# A minibinder against a cyanobacterial hemerythrin family protein

The starting design was a 65-residue minibinder set against a largely helical surface of its target, a hemerythrin family protein from Cyanophyceae.

Starting design: MSDEAIDGIKARFEAKYGPFEPDGDYTYANLLEVLTPEDKAWFASQEDPVFVAVAVMKEIRRRSQ

Target, possibly one domain of the full protein: MTIAVWRDEYHTGHPEIDQQHQQLFQLVNQIHHLTQSEQPDHAAIYSQLNEFASCAITHFDLEEALMAQHGYPNFAVHCQTHRALVNKVQTLLTKFDQTAETQVAVVTEVLADWMVHHIRGEDRQMIRFFQASNAVEISGSLISTGIERIAELSQA

The two are predicted to dock like this:
Amino acid sequence: MTIAVWRDEYHTGHPEIDQQHQQLFQLVNQIHHLTQSEQPDHAAIYSQLNEFASCAITHFDLEEALMAQHGYPNFAVHCQTHRALVNKVQTLLTKFDQTAETQVAVVTEVLADWMVHHIRGEDRQMIRFFQASNAVEISGSLISTGIERIAELSQA
Amino acid sequence: MSDEAIDGIKARFEAKYGPFEPDGDYTYANLLEVLTPEDKAWFASQEDPVFVAVAVMKEIRRRSQ
């Protein structure tokens, strides 16, 4: 069963972010599928959870670097949401030997809900800010370059 | 969290940001701005306030259909 269904409206237009979002969807779906087996493979589930955490951290590092680069106003709150996801997964990993597969499945569903909400809201607002900032920065850079040439000619 | 509290959050959210849309761009920061002090205290008492917020937003979307 696929619990995180990728939809075209989730595309941000940033190829690396979009690839990482889709990879995270694939991982959460694989983990959930493993938990639904009649004889769950606990080692495989643990391995896939670690891969999900690693991919999530790499992905969030990219987003946080971009937010810092663009001066995103809600940087701190957005990073707080990232930390919450990573903490949730790491807590599950720490307690994995003591956690029933039915509870792992519940946590996996919660992670999927988090991802859909985060991509639709948090990341979409973030990307729209980057696009508006890039448009102004590109226009400002082109205007500034032209102004500098005019100023140089005028100072002669 | 009670049905009345969720309905209150929904009403204040819609008053500030307009009607909930299924594909709307809503954030944790947006939700925080419409919480009463009682709501904020309740969220702060939760183990995972961010995940609770996601659940509340999901329920508000459901009530908006």

All structures and binding effects described here were computed, not measured.

On the binder's fourth helix, Val50, Phe51 and Val54 met a mostly hydrophobic target patch around Ala84, Leu85 and Trp114. Nearby, binder Asp48 and Lys58 paired with target Lys88 and Asp113, respectively. A loop and the start of the binder's second helix lay along the target from Arg120 to Arg128, with binder Tyr28 reaching target Val77 and Thr81. Each step mutated the incumbent, the best design so far.

1. The mutation p.Phe51Met ranked far lower than the starting design. Phenylalanine had nestled among target Ala84, Leu85, Lys88, Val110, Leu111 and Trp114. Methionine lost Lys88 and Leu111, suggesting that a flexible hydrophobic chain could not fill this site as the broad ring had.

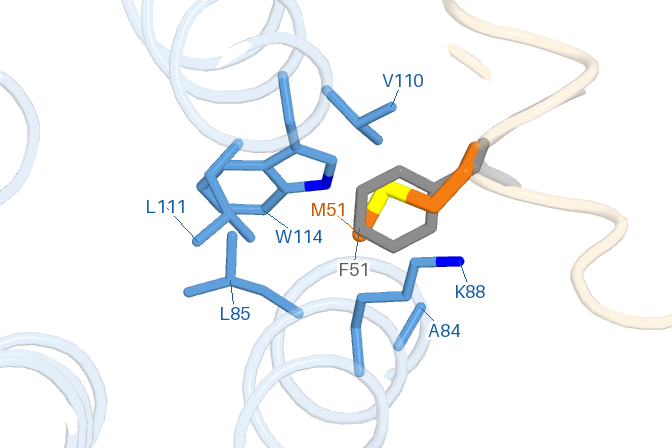
Binder p.Phe51Met, with the old side chain gray, the new one orange, and target residues including Leu85, Lys88, Leu111 and Trp114 blue. Throughout, dashed lines are the polar contacts of just the one model drawn; only those that persist from model to model count as bonds in the text.

2. With p.Phe51Val, the design was far less likely to bind, by the model. No reliable placement emerged, so contacts could not be compared. Short, branched valine probably could not span the patch from target Leu85 to Trp114.

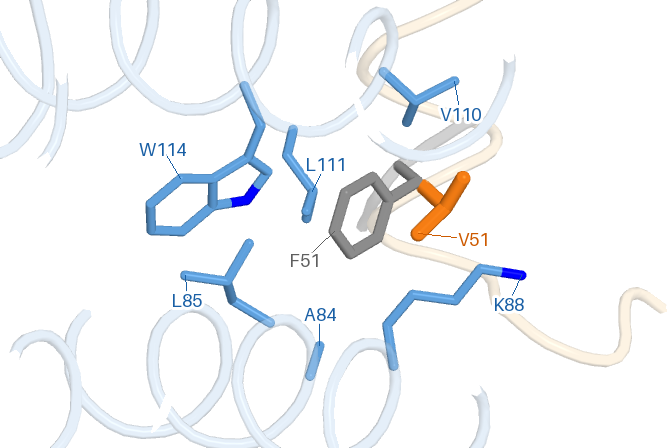
Binder p.Phe51Val with target Ala84, Leu85, Val110 and Trp114.

3. On the fourth helix, p.Lys58Arg was expected to hurt. Arginine kept the salt bridge to target Asp113 but not lysine's close packing against it. Binder Val54 also lost target Trp114, and binder Met57 lost target His117, so the bulkier charged group may have unsettled its neighbours.

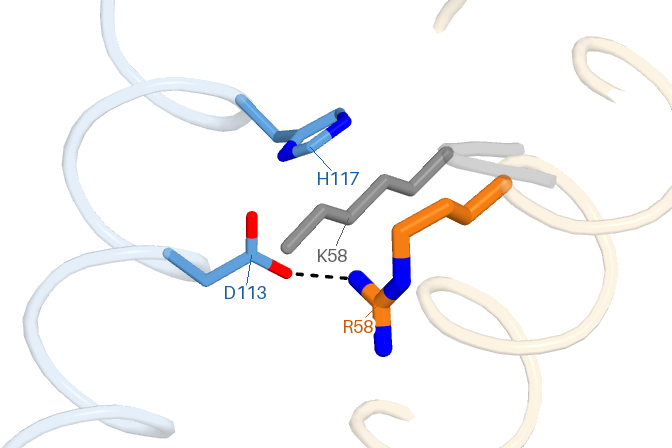
Binder p.Lys58Arg beside target Asp113 and His117.

4. In the second helix, p.Ala29Gly ranked about level and was not kept. Alanine had grazed target Asn74 and Val77, whereas glycine brushed only Val77. Other contacts disappeared, including binder Asn30's hydrogen bond to target Gln125, with little apparent cost.

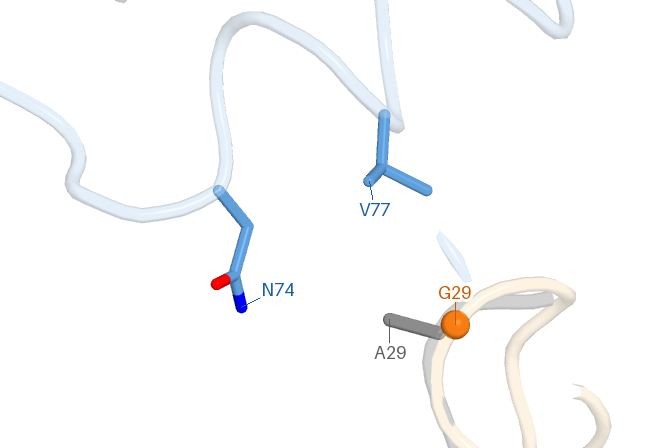
Binder p.Ala29Gly near target Asn74 and Val77.

5. The loop mutation p.Thr27Gln ranked lower. Threonine had rested against target Gly121, Glu122 and Gln125. Glutamine added hydrogen bonds to target Asn74 and Gln125 but left Gly121. A compact fit there perhaps mattered more than polar bonds that had to compete with water.

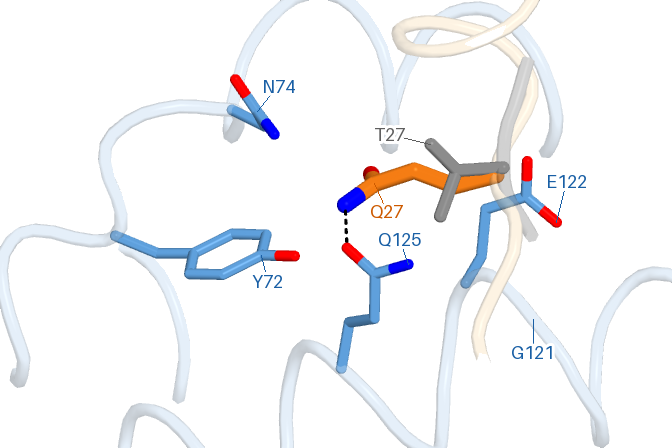
Binder p.Thr27Gln with target Asn74, Gly121, Glu122 and Gln125.

6. Lengthening a loop acid with p.Asp25Glu made little predicted difference, and the incumbent stayed. Aspartate had formed salt bridges with target Arg124 and Arg128 and a backbone hydrogen bond with Gln125. Of these, glutamate kept only the Arg128 bridge, but it lay against both arginines, which may have compensated.

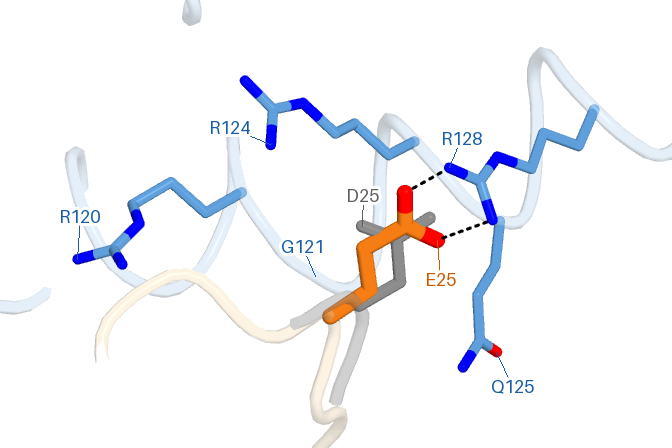
Binder p.Asp25Glu with target Arg124, Gln125 and Arg128.

7. In the second helix, p.Leu31Phe was expected to help, and this design became the incumbent. Neither side chain touched the target consistently, so the contacts did not explain the gain. The larger ring may have improved the binder's own packing.

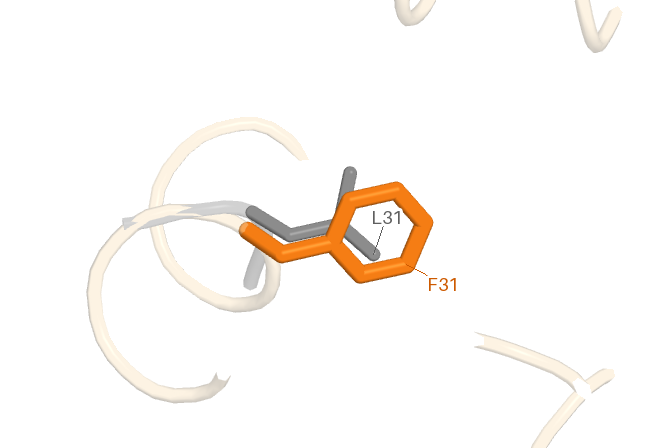
Binder p.Leu31Phe, with no target residue close enough to draw.

8. Repeated with Phe31 in place, p.Phe51Met again ranked far lower. Methionine held target Ala84, Leu85 and Trp114 but gave up Lys88, Val110 and Leu111, while binder Pro22 lost its backbone hydrogen bond to target Arg120. The preference for the ring thus held in both backgrounds.

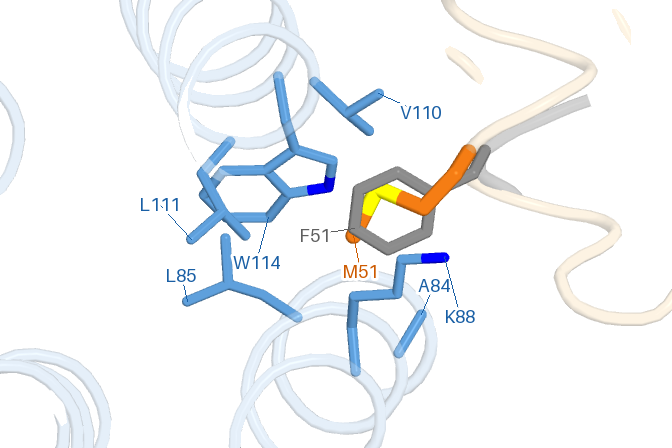
Binder p.Phe51Met among target Leu85, Lys88, Val110, Leu111 and Trp114.

9. By the model, p.Phe51Gln made binding far less likely. Glutamine hydrogen-bonded to target Lys88 and touched Val110, but abandoned Ala84, Leu85, Leu111 and Trp114. Binder Asp48 also stopped pressing against that lysine. A polar bond seemed a poor exchange for buried hydrophobic surface.

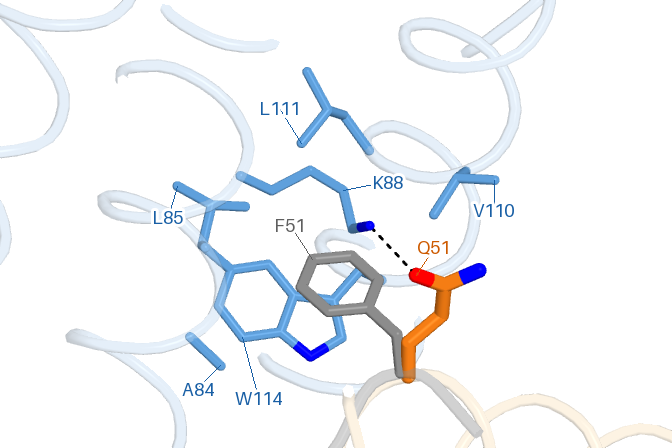
Binder p.Phe51Gln with target Leu85, Lys88, Val110 and Trp114.

10. In the loop before the fourth helix, p.Asp48Ser was expected to hurt greatly. Aspartate had leaned on target Lys88 and formed a salt bridge with it, while serine merely skimmed target Ala84. Losing the charge pair beside the hydrophobic patch was the likely cause.

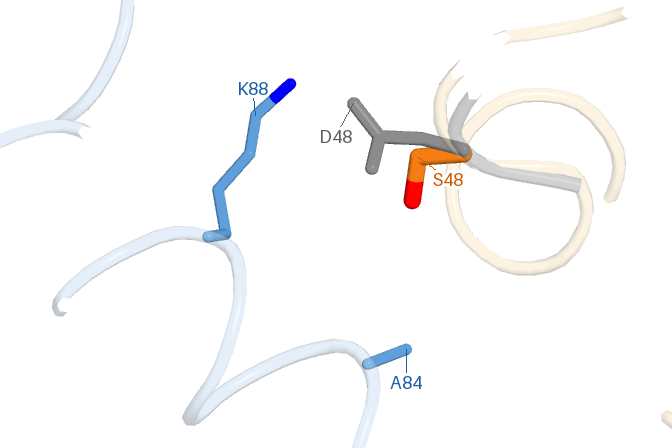
Binder p.Asp48Ser near target Ala84 and Lys88.

11. The second-helix mutation p.Asn30Glu ranked higher and was carried forward with Phe31. In the incumbent, asparagine had made only glancing contact with target Gln125; the longer glutamate hydrogen-bonded to it. The loop also rearranged: binder Glu21 took over the salt bridges to target Arg124 and Arg128 from binder Asp25, and binder Asp23 met target Glu9. Either the bond or the rearrangement could have contributed.

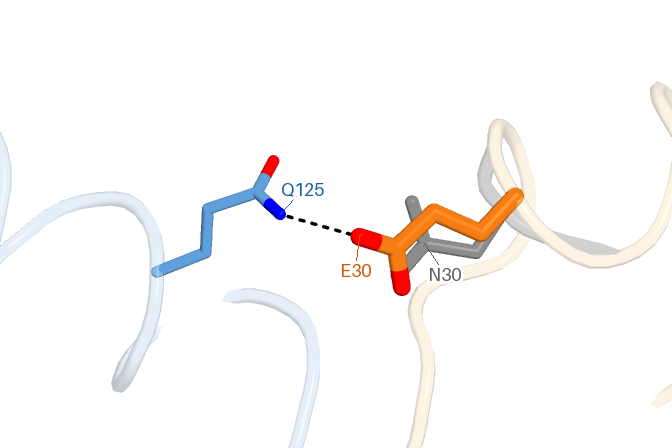
Binder p.Asn30Glu beside target Gln125.

12. On the same helix, p.Tyr28Glu left the design far less likely to bind, by the model. Glutamate retained tyrosine's contacts with target Val77 and Thr81 and the backbone hydrogen bond to Glu122. However, binder Glu21 lost its salt bridges, and binder Asp23 left target Glu9. Those shifts, or placing an acid against valine and near another acid, might explain the drop.

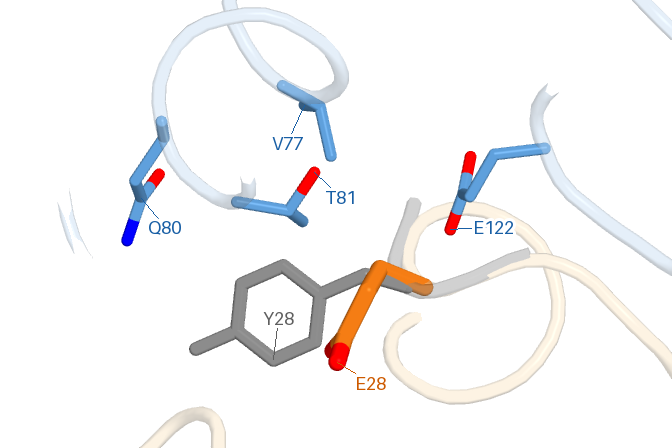
Binder p.Tyr28Glu with target Val77, Gln80, Thr81 and Glu122.

13. In the first helix, p.Phe13Leu was expected to help, and it joined Phe31 and Glu30 in the incumbent. Neither residue had a lasting contact with the target, leaving the gain unexplained by the interface. A better fit within the binder was one possibility.

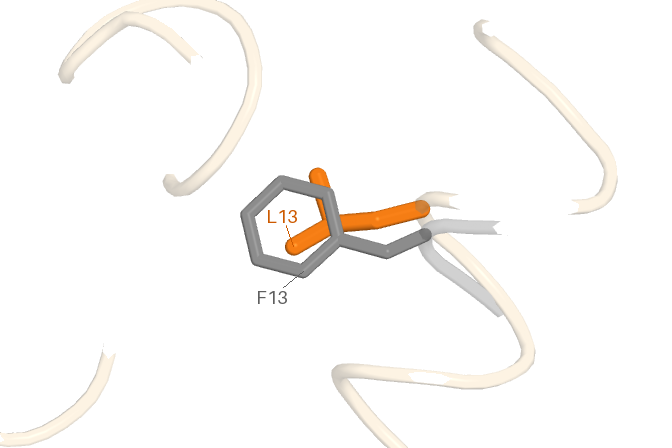
Binder p.Phe13Leu, with no target residue near enough to show.

14. The loop mutation p.Glu21Pro ranked about the same and was not adopted. Proline gave up glutamate's salt bridges to target Arg124 and Arg128, only grazing Arg120 and Arg124. Binder Asp25 lost a bridge to target Arg120, but binder Asp23 left the like-charged target Glu9 and paired with Arg124. The loop's acids appeared able to cover for one another.

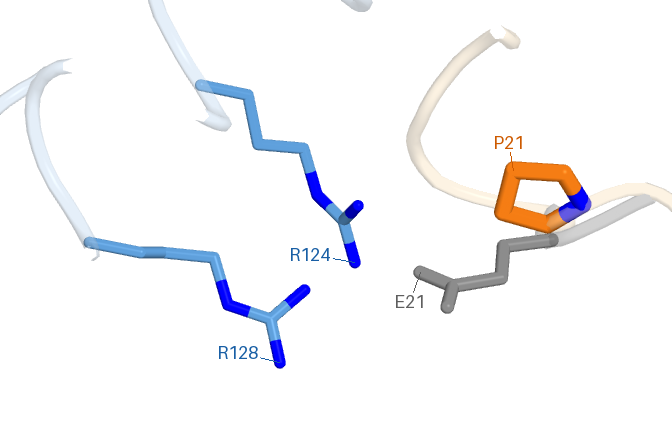
Binder p.Glu21Pro near target Arg124 and Arg128.

15. Tried in the rearranged loop, p.Asp25Glu was expected to neither help nor hurt, so aspartate stayed. Both acids sat against target His117 and Arg120, holding the latter through a salt bridge and a hydrogen bond between backbones. Binder Asp23 again traded target Glu9 for Arg124, without evident benefit.

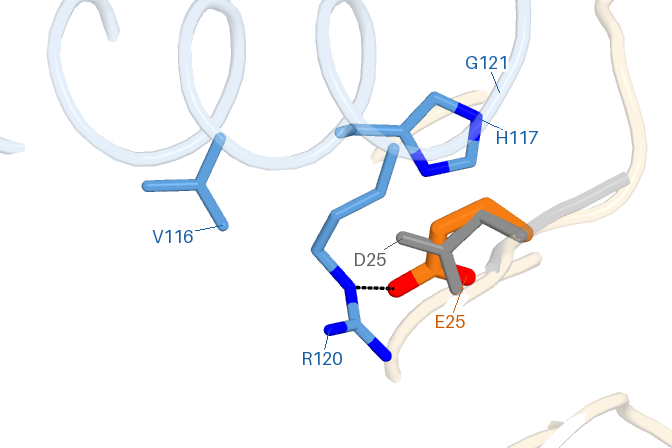
Binder p.Asp25Glu with target Val116, His117, Arg120 and Gly121.

16. Back on the fourth helix, p.Lys58Tyr ranked far lower. Tyrosine settled against target His117, giving up lysine's packing and salt bridge with target Asp113. In the binder's loop, Asp25 gained a hydrogen bond to that histidine while Tyr26 lost one. Alongside arginine's milder setback, this suggested that both charge and shape mattered here.

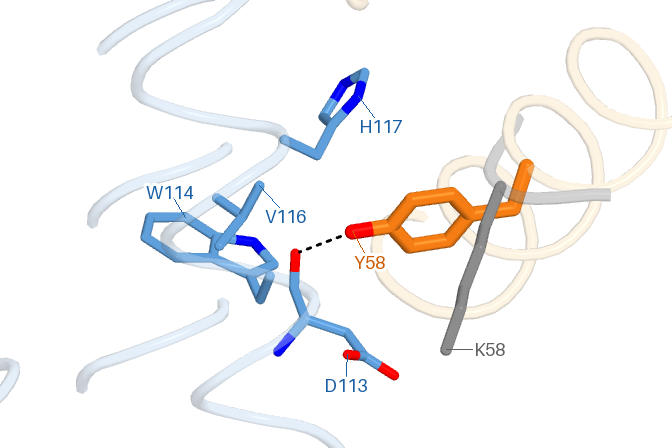
Binder p.Lys58Tyr with target Asp113, Trp114 and His117.

The best design overall carried p.Phe13Leu/p.Asn30Glu/p.Leu31Phe. By the model, it was far more likely to bind than the starting design, and its interface was predicted with confidence.

Final design: MSDEAIDGIKARLEAKYGPFEPDGDYTYAEFLEVLTPEDKAWFASQEDPVFVAVAVMKEIRRRSQ

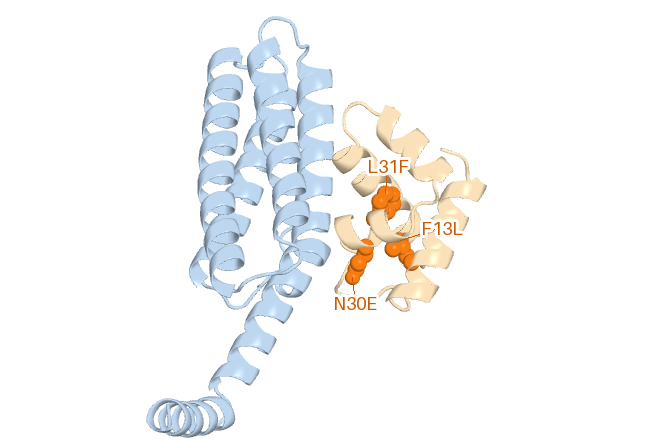
The final complex, with the target pale blue, the binder pale orange, and the side chains changed by p.Phe13Leu/p.Asn30Glu/p.Leu31Phe as orange spheres.

Against this target, the predictions favored a broad aromatic side chain at binder position 51, covering the patch around target Leu85, Val110, Leu111 and Trp114. They favored flanking it with an acid at binder position 48 for target Lys88 and a lysine at 58 for target Asp113. Across the interface, they preferred the binder's compact Thr27 against target Gly121, its Tyr28 over target Val77 and Thr81, and its Glu30 reaching target Gln125. Binder Leu13 and Phe31 were favored without steady target contacts, while the acidic loop facing the target's arginines tolerated the mutations tried at 21 and 25.

The changes to avoid in the binder, by these predictions, were a smaller or polar residue at 51, loss of charge at 48 or 58, bulkier replacements at 27 or 58, and an acid at 28.